The starting design is a 124-residue nanobody (VHH) modelled against an alphaproteobacterial protein of unassigned function, of which the sequence here may be a single domain.

Target sequence: MPYTLQRLAAGSYDLLLDGDVVGSVVRSLSKGGDVRGWYAELLEAAPPLPAPFTQEAHRFDTLDDTLAWLGGAQIEGGV

Starting design: DVQLVESGGGLVQPGGSLRLSCAASGFTFSIRYQGWFRQAPGKEREFIGAIRLRLGIIYYAVSEKGRFTISRDNSKNTLYLQMNSLRPEDTAVYYCAANTKSLHPFLPEGYDYWGQGTLVTVSS

Predicted starting complex, target first:
Amino acid sequence: MPYTLQRLAAGSYDLLLDGDVVGSVVRSLSKGGDVRGWYAELLEAAPPLPAPFTQEAHRFDTLDDTLAWLGGAQIEGGV
Amino acid sequence: DVQLVESGGGLVQPGGSLRLSCAASGFTFSIRYQGWFRQAPGKEREFIGAIRLRLGIIYYAVSEKGRFTISRDNSKNTLYLQMNSLRPEDTAVYYCAANTKSLHPFLPEGYDYWGQGTLVTVSS
Repeated sequence: MPYTLQRLAAGSYDLLLDGDVVGSVVRSLSKGGDVRGWYAELLEAAPPLPAPFTQEAHRFDTLDDTLAWLGGAQIEGGV
Repeated sequence: DVQLVESGGGLVQPGGSLRLSCAASGFTFSIRYQGWFRQAPGKEREFIGAIRLRLGIIYYAVSEKGRFTISRDNSKNTLYLQMNSLRPEDTAVYYCAANTKSLHPFLPEGYDYWGQGTLVTVSS
């Protein structure tokens, strides 16, 4: 499980693979402020995509679901 | 050459509505987000919301509580901000912006291109 997340702001993380930024994990809020979802997105969508990505962006209901999907990715500094 | 031109600002009474437009030209496939920010005098730029081009994902700031709606007409390459129930605290210069390299729609420093802004004044 080589992915880690580095927080840049509330709900906005760099996605690192082997220490390199390869994408992001970002919270989408509705206009009413409810969490609409979390999106894991790659900087580059050209094949071959790093597992577990099968497309440029993937949506999840929660951050925890996103971390699990990434193979148990950890947030640097625990946030 | 990317250009963003805002329009629709003006003077409005509290409780009123305005629709801002941002006409874009020169966009390339590398443009990832197009969004709205605002800046009141003496304050830092504040994120309002943005759309992830091509994917259609819309991101809103927490603070608006449903009063502001972002939409886009892709055929006209124009982003809109519908503002309802306006308050004096909404008085600001409203900016349209676009970014190419950042995957973080909330962060103004990630935006490469900025319009000149349109002033919205909410006053009784």

All structures and outcomes below are computed predictions, and none has been checked by experiment. Residues are numbered sequentially along each chain, not by an antibody scheme.

The nanobody sits on a set of target strands and their adjoining loops. Its Arg32 (CDR1) and Arg52 (CDR2) form salt bridges with target Glu41 and Glu56. The binder stretch from Ile57 to Tyr60 lies along target Val26 to Lys31 and reaches target Tyr39. CDR3 residues Leu103 to Leu107 cover a patch that includes target Leu8, Ser12, Asp14, Val26 and Leu43.

## Round 1: I57Y and L103V

Together, I57Y and L103V are predicted to be strongly deleterious. In the starting design, binder Ile57 rests against target Tyr39, and binder Leu103 against target Gly23, Ser24, Glu41 and Leu43. The variant cannot be placed reliably on the target, and the loss cannot be assigned to either mutation.

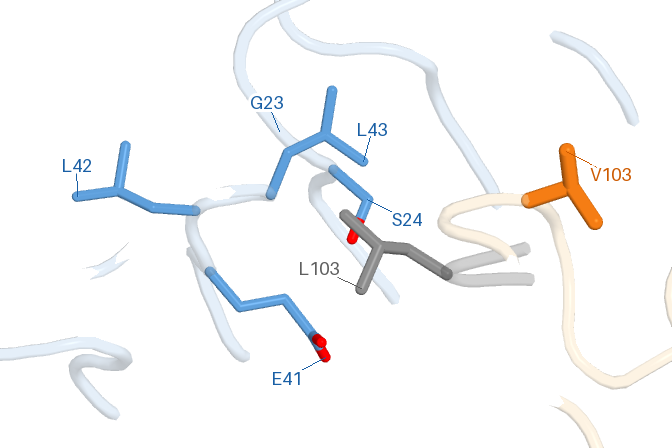
L103V near target Ser24, Glu41 and Leu43, with the old side chain gray, the new one orange and target residues blue. These views use one predicted model apiece and draw its polar contacts as dashes; the description keeps to bonds found in a majority of the models.

## Round 2: R52N

R52N in CDR2 is predicted to weaken binding. Asparagine hydrogen-bonds to target Glu41, but the arginine's salt bridges to Glu41 and Glu56 are gone. A short, neutral side chain probably lacks both the reach and the charge that suit this acidic patch.

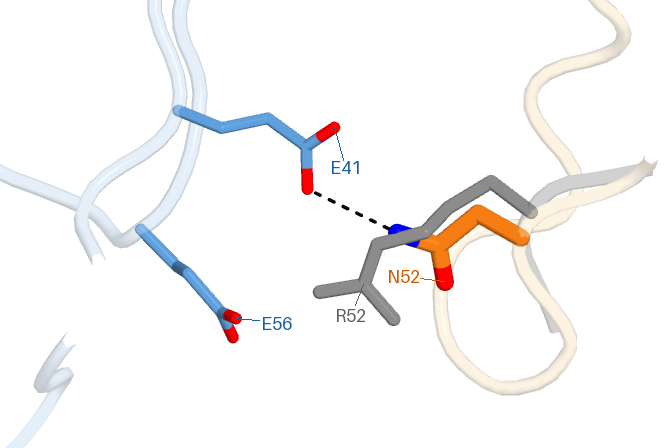
R52N beside target Glu41 and Glu56.

## Round 3: Y59Q

With Y59Q in CDR2, the modelled interface deteriorates. Tyrosine spans target Val26, Arg27 and Ser28, whereas glutamine contacts only Ser28, suggesting that the flat ring covers this strand better. The backbone hydrogen bond from binder Leu103 to target Ser24 also disappears.

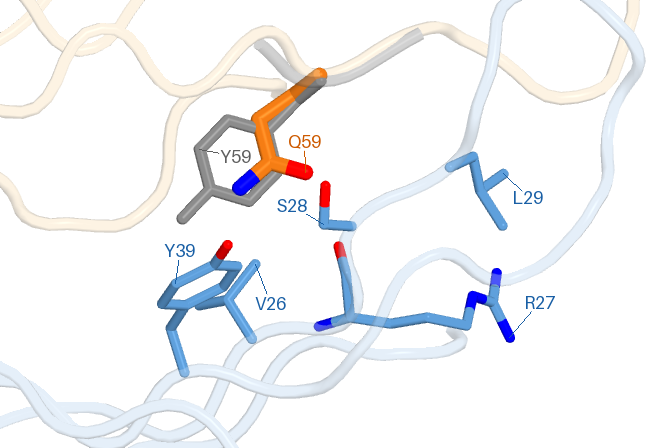
Y59Q along target Val26, Arg27 and Ser28.

## Round 4: I57F

The CDR2 mutation I57F is computed to be unfavorable. Phenylalanine keeps the contact with target Tyr39 and also reaches target Ala57, so the contacts do not explain the decline.

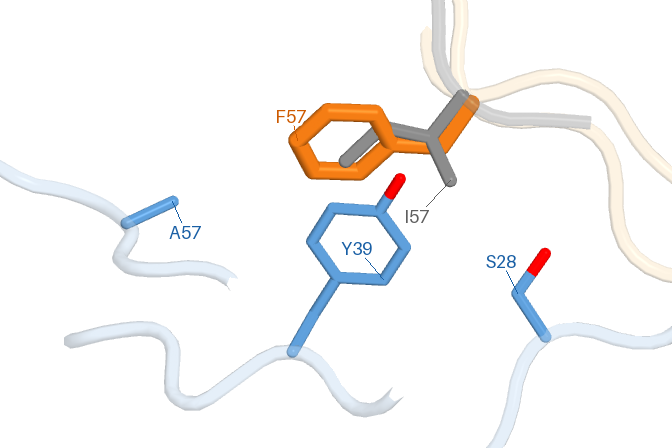
I57F with target Ser28, Tyr39 and Ala57.

## Round 5: R52Y and I57T

When R52Y and I57T are combined, predicted binding is greatly reduced. No dependable bound arrangement emerges. Tyrosine removes the charge facing target Glu41 and Glu56, and threonine offers target Tyr39 less nonpolar surface, so either could contribute.

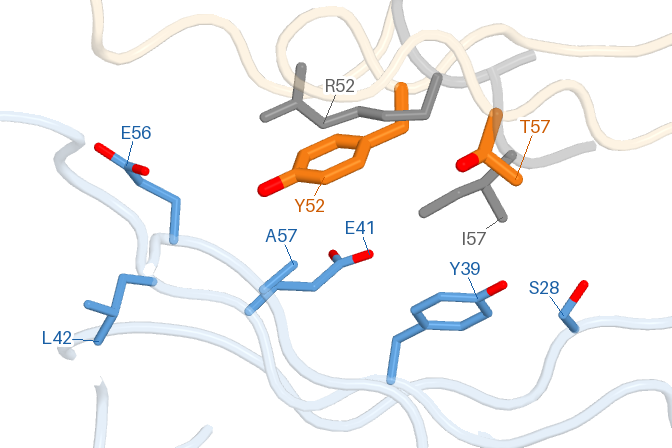
R52Y and I57T near target Tyr39, Glu41 and Glu56.

## Round 6: L103H

L103H in CDR3 is predicted to be deleterious. Histidine preserves the backbone hydrogen bond to target Ser24 and still touches Ser24 and Leu43, but loses target Gly23 and Glu41. The flat, polar ring may fit this surface less well than branched, nonpolar leucine.

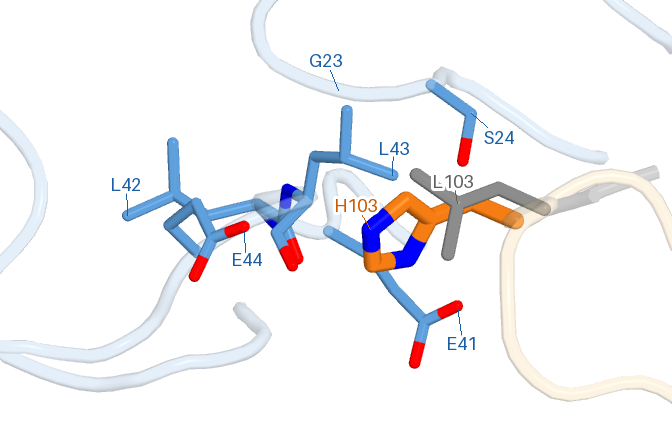
L103H among target Gly23, Ser24, Glu41 and Leu43.

## Round 7: H104M

H104M in CDR3 is predicted to weaken binding severely. Binder His104 lies against target Leu8, Ser12 and Tyr13 and hydrogen-bonds to Ser12 and Asp14. Methionine has no side-chain donor for such bonds, which may be why the variant's position on the target becomes uncertain.

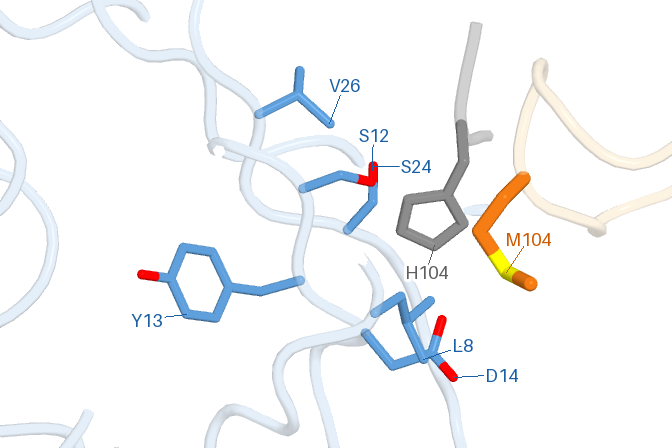
H104M near target Leu8, Ser12, Tyr13 and Asp14.

## Round 8: I58Q

With I58Q in CDR2, the modelled interface improves, and this variant replaces the starting design as the running best. Isoleucine bonds to target Ser28 and Arg36 through its backbone. Glutamine keeps the Ser28 bond and engages Arg36 through its polar side chain. That may account for the gain, although the Arg36 bond does not persist in later models.

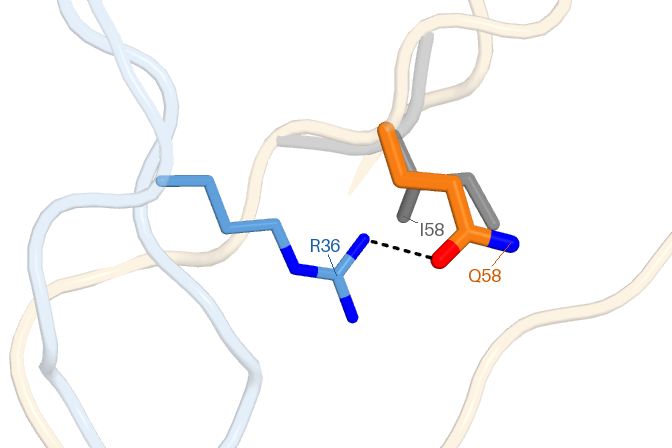
I58Q beside target Arg36.

## Round 9: Y33K

The CDR1 mutation Y33K is computed to be highly unfavorable. In the running best, binder Tyr33 hydrogen-bonds to target Glu41. Lysine could in principle pair with that carboxylate, yet the variant has no well-defined binding mode, suggesting that charge cannot stand in for tyrosine's shape and hydroxyl.

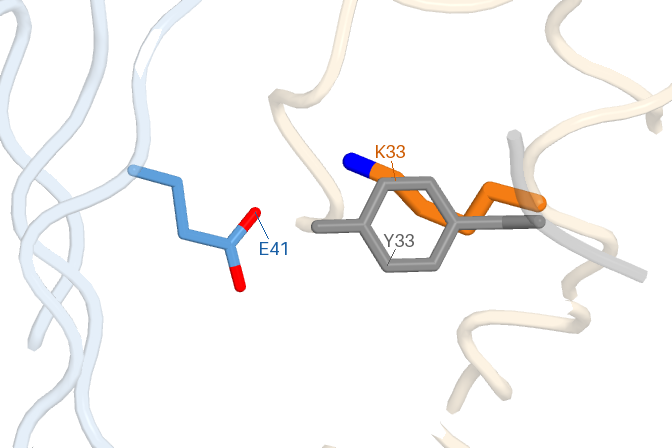
Y33K beside target Glu41.

## Round 10: N99D and H104R

The CDR3 pair N99D and H104R is predicted to be beneficial, and both join I58Q in the running best. Binder Arg104 keeps the contact with target Leu8 and trades histidine's hydrogen bonds to target Ser12 and Asp14 for a salt bridge with Asp14. Binder position 99 has no consistent target contact before or after.

Elsewhere, binder Arg32 gains a hydrogen bond to the backbone of target Leu42, while binder Leu103 loses its packing against target Gly23 and Ser24. The salt bridge is a plausible source of the gain, but neither mutation is tested alone.

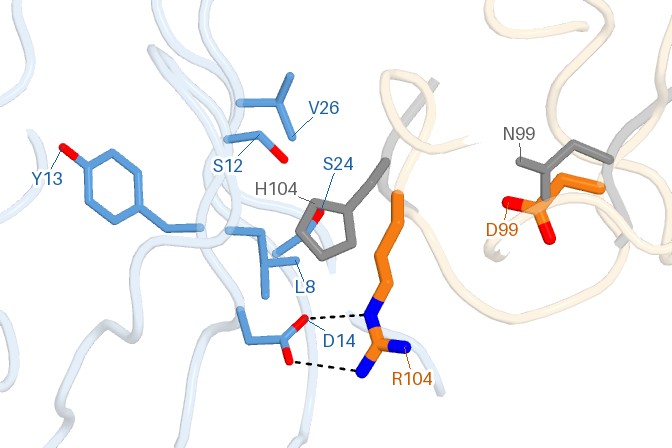
H104R and N99D with target Leu8, Ser12 and Asp14.

## Round 11: S102A and R104L

With S102A and R104L, the modelled interface deteriorates sharply. The variant cannot be positioned with confidence. Binder Ser102 only grazes target Leu43, so losing the Arg104 salt bridge to target Asp14 is the likelier cause, though the effects are not separated.

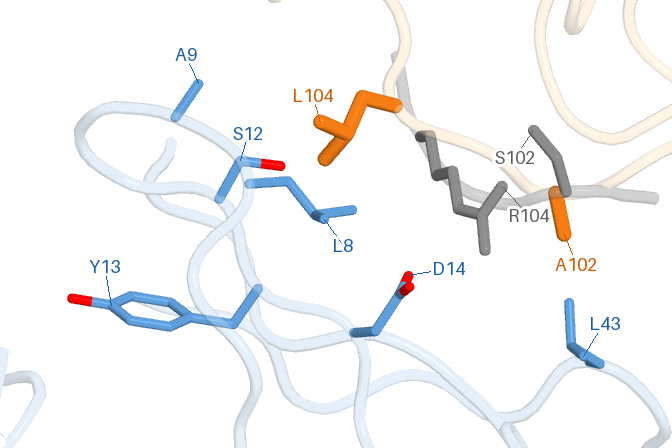
R104L and S102A near target Leu8, Asp14 and Leu43.

## Round 12: L103R

L103R greatly reduces predicted binding. In the running best, binder Leu103 nestles against target Glu41, Leu42 and Leu43, with its backbone bonded to target Ser24. The arginine variant gives no trustworthy complex, perhaps because a long, charged side chain fits poorly here despite the nearby glutamate.

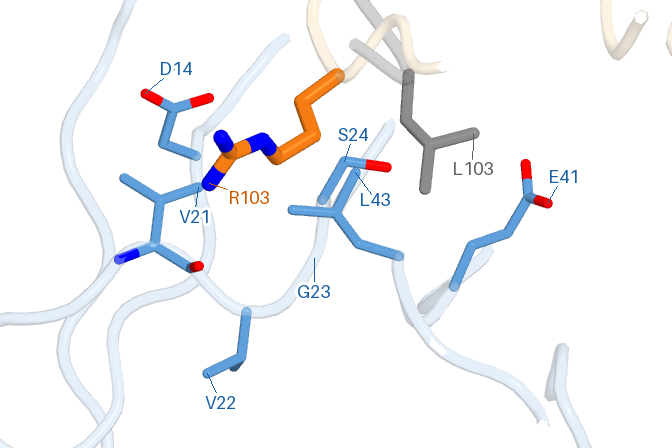
L103R, with the variant laid onto the earlier design's pose, near target Ser24, Glu41 and Leu43.

## Round 13: Y59W

Y59W is predicted to be highly deleterious. Tyrosine's packing across target Val26 to Ser28 gives way to glancing contact with Ser28 and Leu29. Neighbouring binder Tyr60 also loses its backbone hydrogen bond and packing with target Leu29. The larger ring appears to disturb how this whole segment lies along the strand.

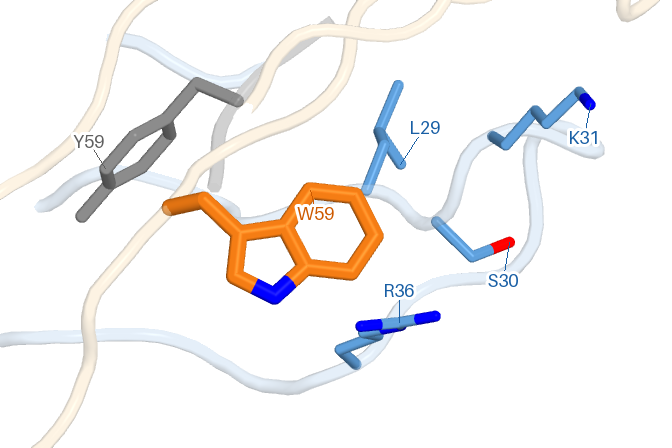
Y59W, with the old binder laid onto the new pose, near target Leu29, Ser30, Lys31 and Arg36.

## Round 14: Q58I and L103R

Combining the reversion Q58I with L103R is computed to be very unfavorable. Binder position 58 keeps its backbone bond to target Ser28, but Arg103 retains only target Leu43, losing Ser24, Glu41 and Leu42. Binder Arg32 gains a salt bridge with target Glu56 and loses its bond to Leu42. Binder Tyr60 loses its backbone bond to target Leu29, and binder Phe106 its contact with target Gly11. Given round 12, L103R could suffice to cause the decline.

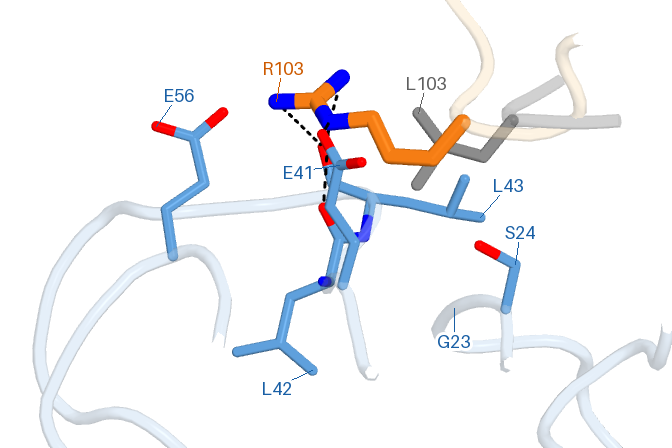
L103R among target Ser24, Glu41, Leu42 and Leu43.

## Round 15: Q58I and R104N

Q58I with R104N is predicted to weaken binding drastically. No reliable placement is found. Asparagine cannot reproduce the salt bridge to target Asp14, and Q58I undoes an earlier gain, so both may contribute.

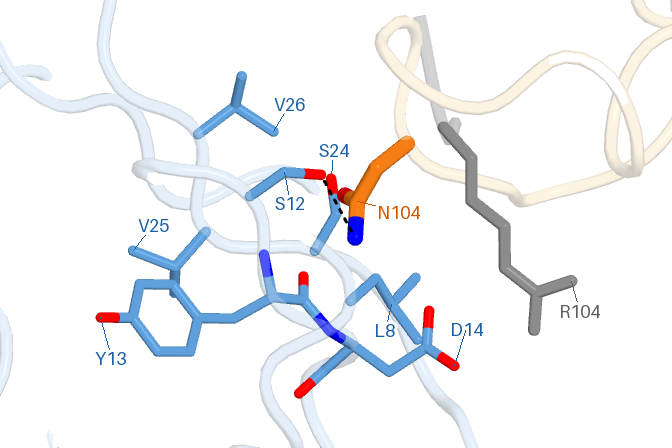
R104N near target Leu8, Ser12 and Asp14.

## Round 16: F106L

F106L in CDR3 is predicted to strengthen binding and is carried into the running best. Leucine keeps phenylalanine's contacts with target Ser12 and Val26 and gives up Gly11. A smaller nonpolar group may sit more comfortably here, but the contacts alone do not explain the gain.

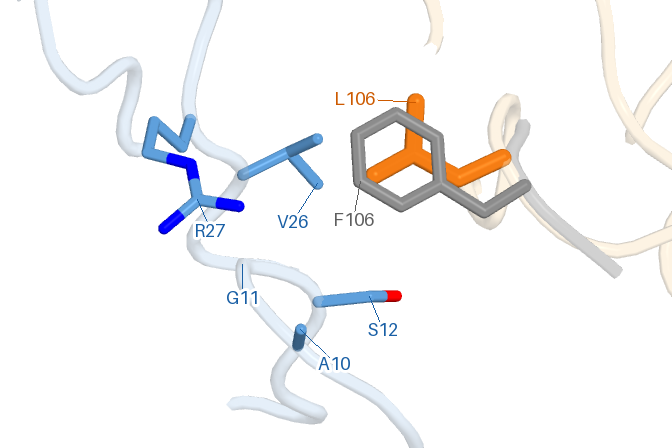
F106L beside target Gly11, Ser12 and Val26.

## Round 17: S102G

S102G in CDR3 leaves predicted binding essentially unchanged, and the running best keeps serine. Both residues merely brush target Leu43, suggesting that the serine side chain contributes little.

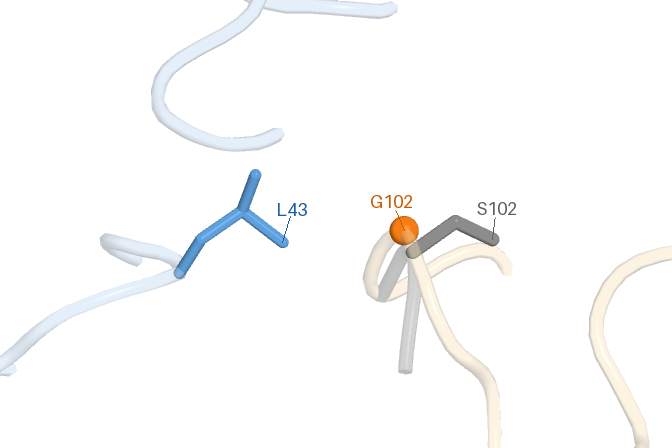
S102G beside target Leu43.

## Round 18: Y33K

Y33K, now made in the updated running best, is again predicted to be strongly deleterious. Tyrosine's hydrogen bond to target Glu41 is lost, and lysine finds no lasting partner on the target. Binder Arg54 gains a salt bridge with target Glu56, and binder Tyr59 a hydrogen bond to Glu41, but these evidently do not compensate.

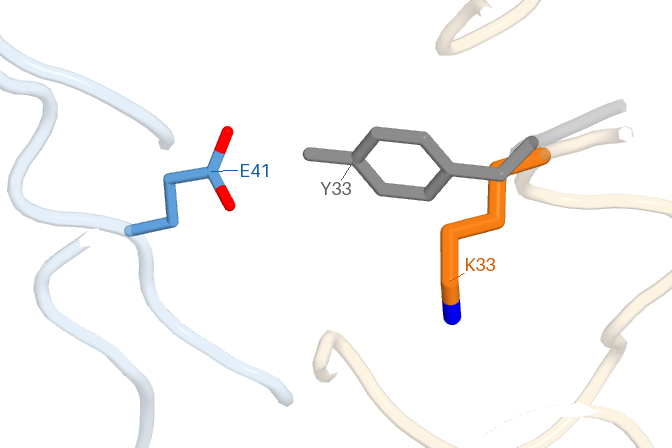
Y33K with target Glu41.

## The final design

The overall best is the round 16 design, which carries I58Q, N99D, H104R and F106L. Its interface is modelled with confidence, and its predicted binding is greatly improved over the start.

Final sequence: DVQLVESGGGLVQPGGSLRLSCAASGFTFSIRYQGWFRQAPGKEREFIGAIRLRLGIQYYAVSEKGRFTISRDNSKNTLYLQMNSLRPEDTAVYYCAADTKSLRPLLPEGYDYWGQGTLVTVSS

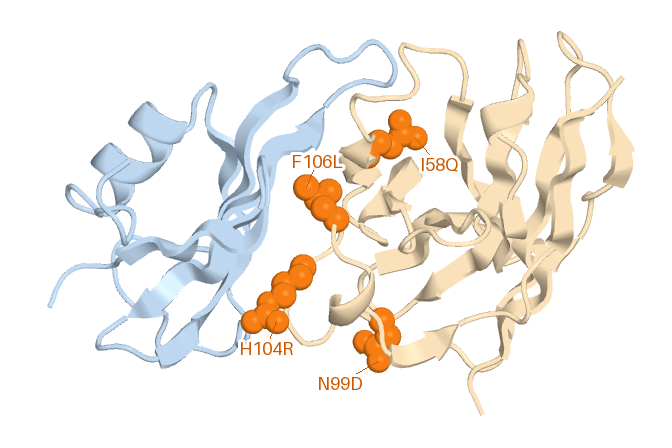
The whole final complex, with the target pale blue, the binder pale orange and the side chains that differ from the start as orange spheres.

At the target's acidic patch, the predictions favor binder Arg52 for salt bridges to Glu41 and Glu56, and binder Tyr33 for a hydrogen bond to Glu41. Nearby, binder Arg32, which is never varied, bonds to the backbone of target Leu42 and Leu43.

Along target Val26 to Lys31, they favor glutamine at binder position 58 and tyrosine at 59, with isoleucine at 57 against target Tyr39. Binder framework residues Tyr60, Gly66 and Thr69 extend this contact over target Leu29 to Lys31, though alternatives there are untested.

In CDR3, they favor leucine at 103 against target Glu41 to Leu43, and leucine at 106 against target Ser12 and Val26, beside the unchanged nonpolar contacts of binder Pro105 and Leu107. Position 104 appears to need a side chain that both touches target Leu8 and bonds to Asp14. Histidine does this, and arginine, introduced together with binder Asp99, fares better. Position 102 tolerates glycine.

The predictions argue against removing the charge at binder position 52, placing aromatic rings at 57, using glutamine or tryptophan at 59, and making 103 polar or 104 nonpolar. A nearby carboxylate is also not reason enough to add positive charge: lysine at 33 and arginine at 103 each replace a residue that contacts target Glu41, and each is computed to be highly unfavorable.